# Reading the interface of a minibinder against a DUF7053 protein

The surface this binder covers combines loops near the target's N-terminus and mid-chain, the ends of nearby strands, and a helix with several hydrophobic side chains. The target is a DUF7053 domain-containing protein from Sordariomycetidae, and the sequence may represent just one domain. The binder has 64 residues and three helices.

Target sequence: MSFLNSTSTMEPHSQLPDGVNREQGVGMLQDNDFFLSCDPHLSKYEAKGEVSEPKLPDSVTAQGPTLSYEVTDELENIPKGIWGSTVVSTYEFTNIEHGVFSRVKSPLGVVIDTRWEIKENDGGKLDLVQAAEISCSTVLMSLVKGRCEAGWGKIHAKMLERLQNEANGGAA

Starting binder: EPLTEEQEEEVMRELRKVYRSNLTVDIKLEVLDNSMAQFDFSDAALEEIEDMKEELREIKAAMQ

Folding the sequences together gives this model.
């Protein structure tokens, strides 16, 4: 075990729009194509099929196969970003009872495991919950965590926009 | 606290990966600076890190 291995967690919540039921939220989270489209830097992606031995965390109860995608992000015209031009990552999706588990493997050994779930809050409303665990070298953790903290709001906004459109009768 | 020889080699392997990666020059410099502040490197390792930083500074200057 490397002494440089480190983990960090974050769990942002966003309340779903009124009129959206759990089935709609879960369906959105389990729509792999839509999920990938929420990446603002997405250039292209390619389905790579089922993962034969996905090695899921103990906390993840799979409701089906783990499906892998190779994802290319292009960061053109972003001179102060982390990556210089393009980044190729692997996204693995496994449906779970109330959403999806994603594992994103990025260059330099960065792995982000996320349970995306629709959960009932204390007020009886539904929340979109992103329970993420970042694993990477200590030398990279502050950079990766900072980017995740800066970026989750945009992803949540796209997801809530889709759900708002469904509540208004505007199915995609 | 001083790194053991094995720990230092592990850190240097990671820094070399960062240096060779497609991270931006500014991010590479930040990682190298943070590592120098975080770990107590040998003189030989510090020399290698300073060489990396100098090459990155030259690249940055050429981009401007």
């Amino acid at each position: 075990m490397s002494f440089l291995n480190s983990t960090s967690t974050m769990e942002p919540h966003s309340q779903l729009p009124d009129g959206v039921n759990r089935e709609q939220g879960v369906g959105m989270l389990q729509d792999n194509d839509f999920f990938l489209s929420c990446d603002p830097h997405l250039s292209k992606y390619e389905a790579k099929g089922e993962v034969s031995e996905p090695k899921l965390p103990d906390s993840v109860t799979a409701q089906g196969p783990t499906l892998s995608y190779e994802v290319t992000d292009e960061l053109e015209n972003i001179p102060k970003g982390i990556w210089g031009s393009t980044v190729v990552s692997t996204y693995e999706f496994t449906n779970i009872e109330h959403g999806v588990f994603s594992r994103v493997k990025s260059p330099l050994g960065v792995v982000i495991d996320t349970r995306w779930e629709i959960k009932e809050n204390d007020g009886g409303k539904l929340d979109l919950v992103q329970a993420a665990e970042i694993s990477c070298s200590t030398v990279l953790m502050s950079l990766v965590k900072g980017r995740c903290e800066a970026g989750w709001g945009k992803i949540h906004a796209k997801m809530l926009e889709r759900l708002q459109n469904e509540a208004n009768g505007g199915a995609a | 606290e001083p790194l053991t020889e094995e720990q230092e080699e592990e850190v240097m392997r990671e820094l070399r990966k960062v240096y060779r990666s497609n991270l931006t020059v500014d991010i590479k410099l930040e990682v190298l600076d943070n590592s120098m502040a975080q770990f107590d490197f040998s003189d030989a390792a510090l020399e290698e890190i300073e060489d990396m930083k100098e090459e990155l500074r030259e690249i940055k200057a050429a981009m401007q």

All structures and binding outcomes here come from computation, and none has been measured. Each variant is built on, and compared with, the best design so far, called the template. Target residues are always labelled as such; all others belong to the binder.

## 1. F39M

F39, in the loop after helix 2, rests against target F3 and L4. Methionine here is disfavored by the calculation. M39 lies on target T138 instead. Elsewhere, E30 gains a salt bridge to target R147, while N22 and L23 lose contacts with target I82, W83 and G84. A flexible chain probably replaces the aromatic ring poorly.

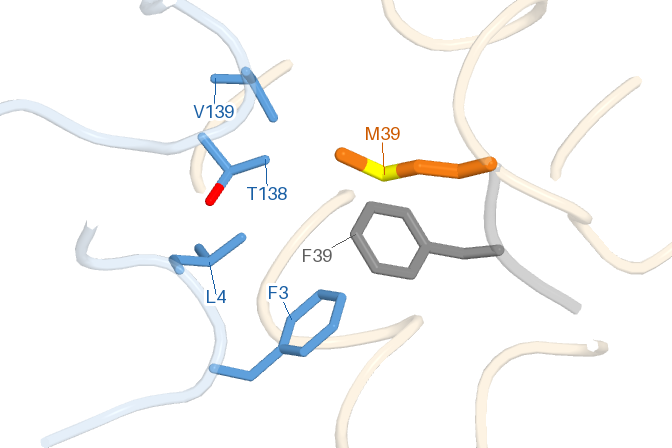
F39M near target F3, L4, T138 and V139, with the old side chain gray, the new one orange and target residues blue. Only one of the repeated predictions is pictured each time, with dashes for its possible hydrogen bonds; the text counts only contacts that most of the models share.

## 2. Q38L

Q38, in helix 2, only grazes target T138. With leucine, the modelled interaction gets stronger, and this variant becomes the template. L38 makes equally little contact, so the interface offers no clear explanation, though leucine's preference for helices may help.

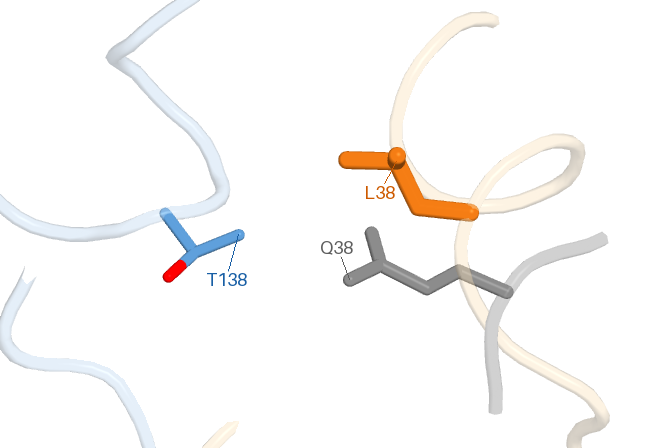
Q38L beside target T138.

## 3. S21P

S21 sits in the loop between helices 1 and 2, against target L108. Proline is predicted to destabilize the complex severely. P21 still meets target L108 and T24 picks up target L75 and I78, but N22 loses its hydrogen bond to the target T86 backbone and L23 leaves target L108. Proline's restricted backbone probably reshapes the loop.

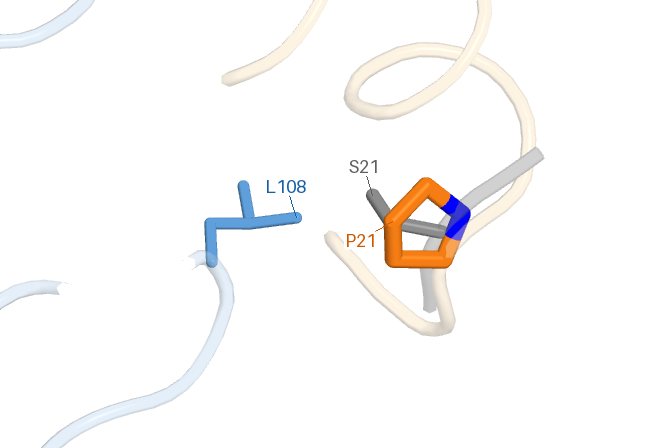
S21P beside target L108.

## 4. R13K, L23M and M36E

Loop residue L23 touches target L108, while R13 in helix 1 and M36 in helix 2 have no lasting target contact. The combination is computed to be favorable, and all three changes enter the template. M23 keeps the contact with target L108, K13 and E36 stay off the target, and E10 loses target L4. Methionine may fit this hydrophobic spot more easily, but no change can be credited individually.

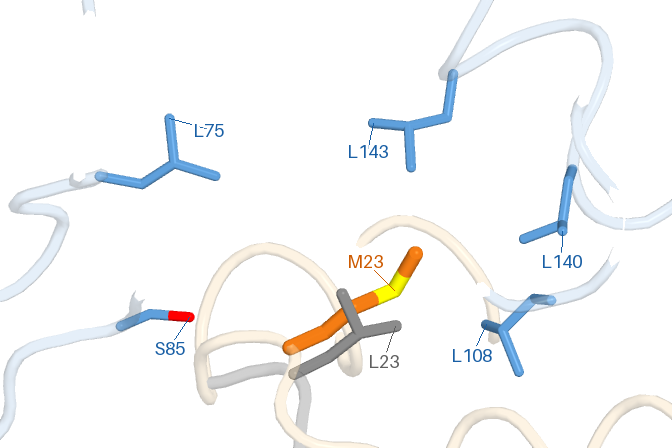
L23M among target L75, S85, L108, L140 and L143.

## 5. V11L

V11, in helix 1, nestles against target F3 and L4. The leucine variant is a much poorer predicted binder. L11 touches both residues, but E10 shifts from target F3 to target L4, and F39 picks up target F3. The larger side chain seems to disturb a close fit.

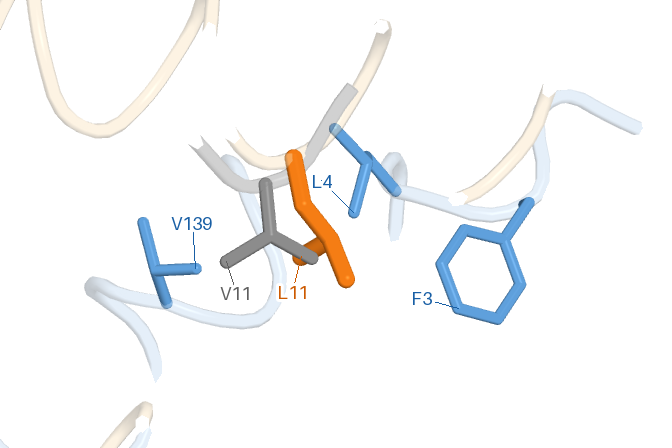
V11L with target F3, L4 and V139.

## 6. L3V, D26E and E30H

L3, in the N-terminal loop, leans on target F3. In helix 2, D26 makes no regular contact and E30 brushes target L143. Together, the changes weaken the modelled interaction. V3 still reaches target F3, which F39 now touches too; E26 stays free, and H30 skims target S142. A shorter side chain at position 3 or lost negative charge near target R147 could be responsible, but neither is tested alone.

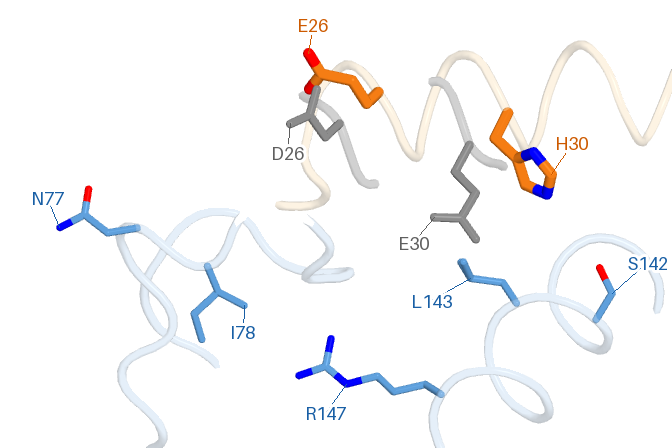
E30H and D26E near target N77, I78, S142, L143 and R147.

## 7. M63Q

M63, near the end of helix 3, has no persistent contact with the target. The calculation disfavors glutamine. Q63 makes no steady contact either, and the only addition is F39 meeting target F3, so the contacts leave this result unexplained.

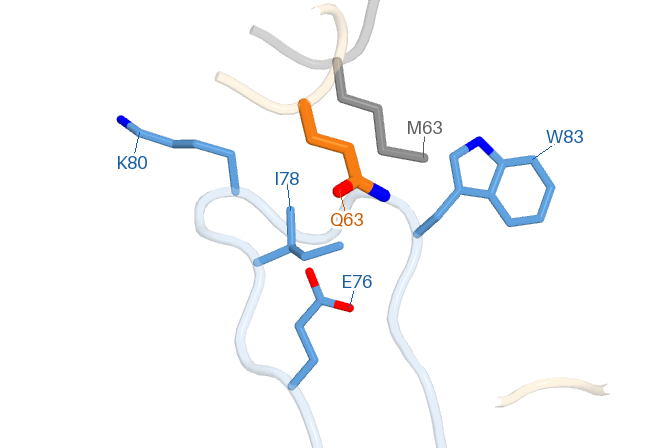
M63Q with target E76, I78, K80 and W83.

## 8. V18Y, T24H and N34T

V18 in helix 1 lightly touches target L108 and L140, loop residue T24 lies on target N77, and N34 in helix 2 hydrogen-bonds to target S142. This set is computed to be unfavorable.

Yet new contacts form. Y18 packs against target L108, V139 and L140 and hydrogen-bonds to target S137, as E14 now does. H24 meets target G84 and makes a backbone hydrogen bond with target I82. T34, however, only grazes target V139. Losing the bond to target S142 or accommodating larger side chains may outweigh the additions.

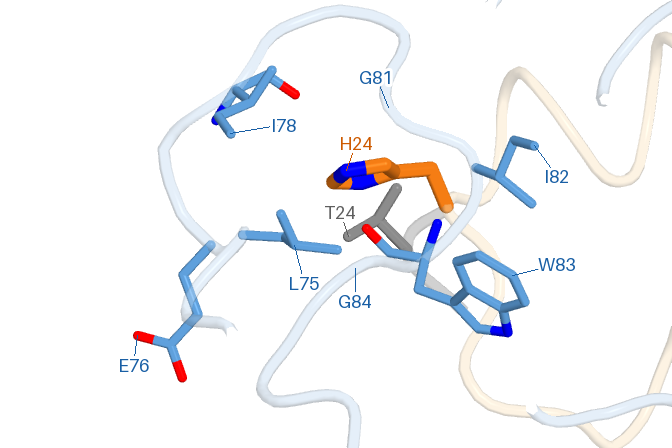
T24H near target L75, E76, I78, G81, I82, W83 and G84.

## 9. V18Y, S21E and T24N

In the template, V18 skims target L108 and L140, S21 contacts target L108, and T24 contacts target N77. This trio is strongly disfavored by the calculation. No reliable binding arrangement emerges, so new contacts cannot be read. Tyrosine bulk and a charge beside hydrophobic target L108 are both plausible causes.

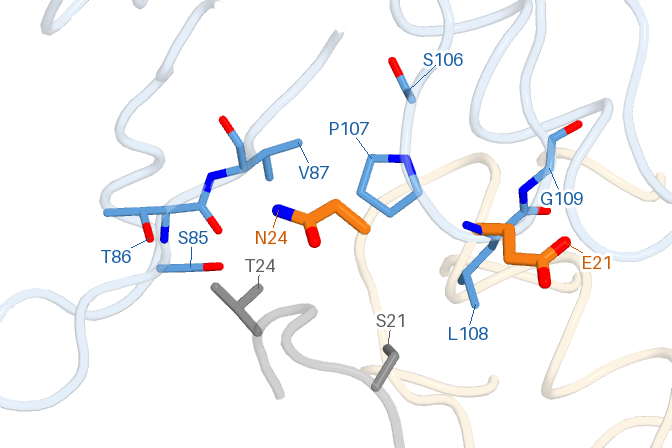
T24N and S21E, laid onto the template's pose, near target S85, T86, V87, S106, P107, L108 and G109.

## 10. F39L

In the current template, F39 rests on target L4. With leucine, the modelled interaction gets much weaker. L39 makes only glancing contact with target F3, and E10 loses that residue. Both leucine and methionine give up target L4, suggesting that this site needs the ring's size and shape as well as hydrophobicity.

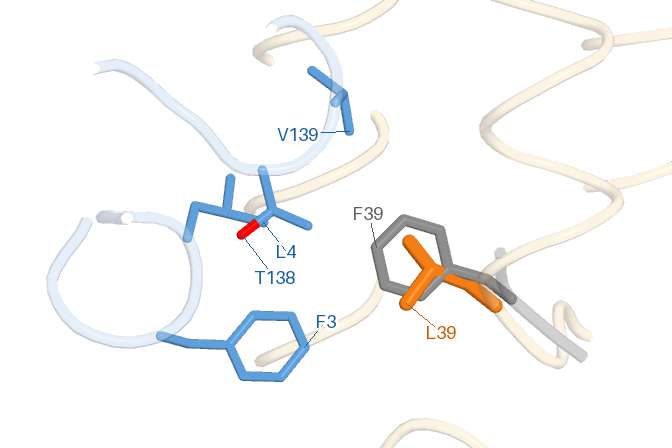
F39L near target F3, L4, T138 and V139.

## 11. Q7V

Q7, in helix 1, lies against target F3. Valine is computed to be highly unfavorable. V7 keeps that contact and V18 gains target L140, but L3 and V11 both lose target F3. Glutamine may help seat the target's ring among its neighbors in a way this branched side chain cannot.

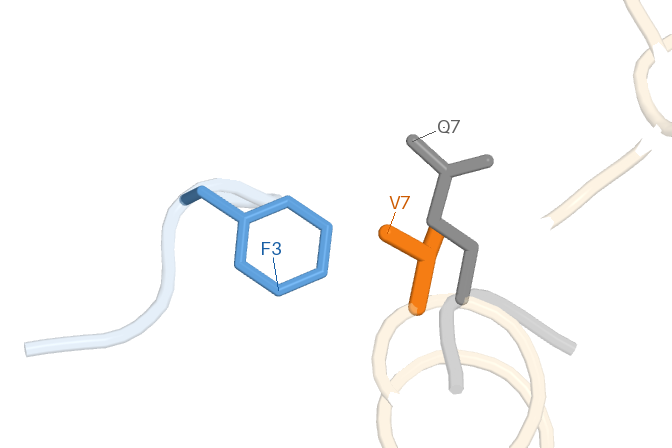
Q7V beside target F3.

## 12. I27S

I27, in helix 2, touches target L143. Serine is predicted to stabilize the complex and is carried into the template. S27 retains target L143 and adds a hydrogen bond to target R147. E10 also gains target L4, V18 target L140, and V31 target V139. A small hydroxyl side chain probably suits this border between hydrophobic and charged surface, and may let the helices settle closer.

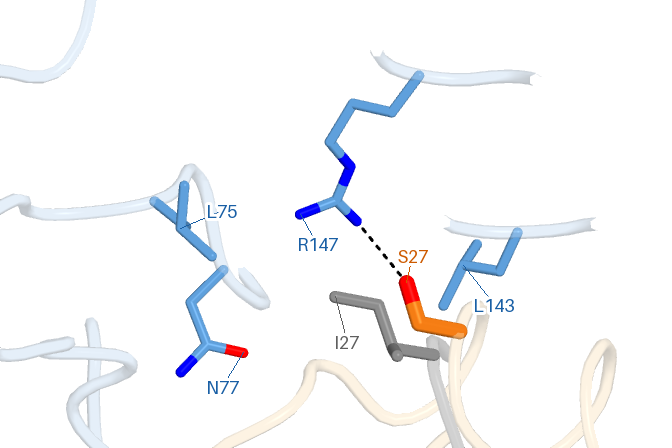
I27S with target L75, N77, L143 and R147.

## 13. Y19K

Y19, in helix 1, has no regular partner on the target. Lysine leaves predicted binding about the same, so the template keeps tyrosine. K19 also stays clear of the target, which likely explains the tolerance, although V18 loses its packing on target L140.

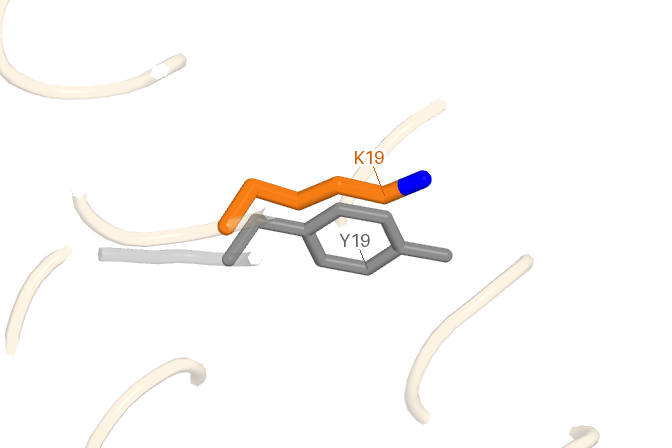
Y19K, with no target residue close enough to draw.

## 14. Q7L

Q7 still packs against target F3 in the updated template. Leucine makes a far poorer predicted binder. L7 touches that ring, but V11 loses it, and E10 loses both target L4 and its hydrogen bond to target S2. As with valine, a branched hydrophobic residue seems to unsettle the neighboring contacts.

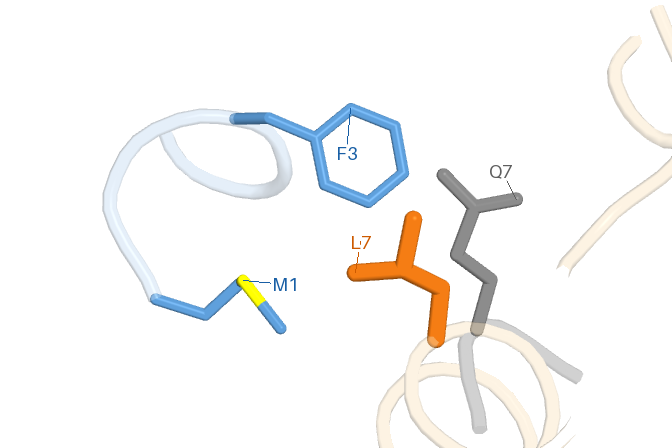
Q7L near target M1 and F3.

## 15. R57E

R57, in helix 3, makes no lasting target contact. Reversing its charge has essentially no effect on the modelled interaction, and the template stands. E57 is likewise away from the target, probably too far for its charge to matter.

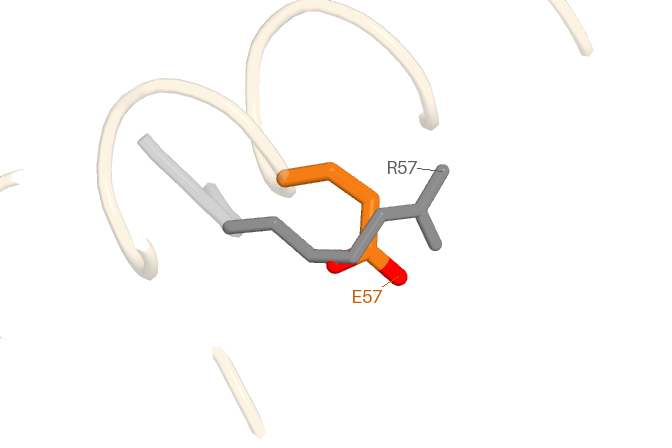
R57E, with no target residue within drawing range.

## 16. E8D, Y19K and A62R

E8 and Y19 in helix 1 and A62 in helix 3 all lack steady target contacts. The calculation neither favors nor disfavors the combination, and it is not carried forward. None of the new residues engages the target, which fits a neutral result.

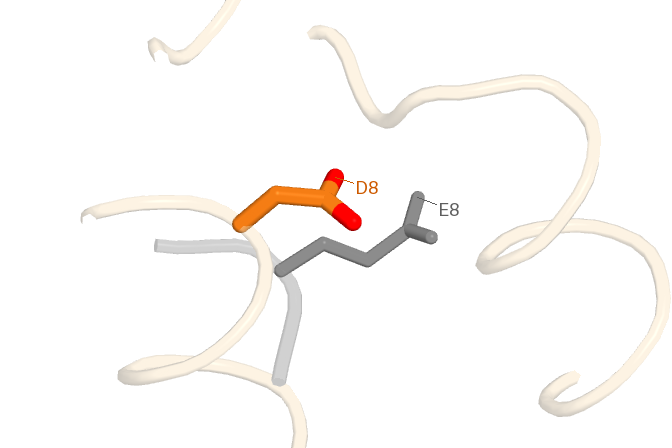
E8D, with no target residue near enough to show.

## What the predictions favor

The best design is variant 12, carrying R13K, L23M, I27S, M36E and Q38L. It is a far better predicted binder than the start, with a confidently modelled interface.

Final binder: EPLTEEQEEEVMKELRKVYRSNMTVDSKLEVLDNSEALFDFSDAALEEIEDMKEELREIKAAMQ

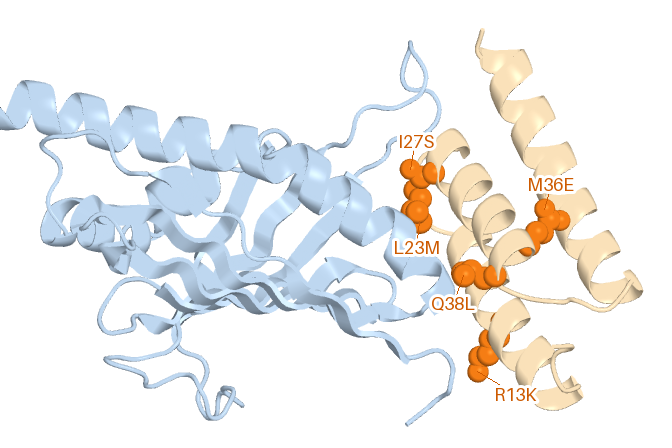
The final complex, with the target pale blue, the binder pale orange and side chains that differ from the start as orange spheres.

Target F3 and L4 are held by L3, Q7, E10, V11, E14 and F39, with E10 also hydrogen-bonding to target S2. Here the predictions favor glutamine at 7, compact valine at 11 and an aromatic ring at 39.

Target L108 is met by S21 and M23, while N22 hydrogen-bonds to the target T86 backbone. The models favor keeping serine at 21 and accept methionine at 23.

On the target helix, hydrophobic L15, V18, M23 and V31 cover target V139, L140 and L143. At the edge of that patch, the predictions prefer small, polar S27, which reaches target R147. Leucine at 38 and methionine at 63 are also preferred over glutamine, for reasons the contacts do not reveal.

The calculations argue against proline at 21, valine or leucine at 7, leucine at 11, methionine or leucine at 39, and both combinations containing tyrosine at 18. The changes tried at 8, 19, 57 and 62 make little predicted difference. Overall, the models favor a close fit that preserves neighboring contacts over simply adding bulk or hydrophobicity.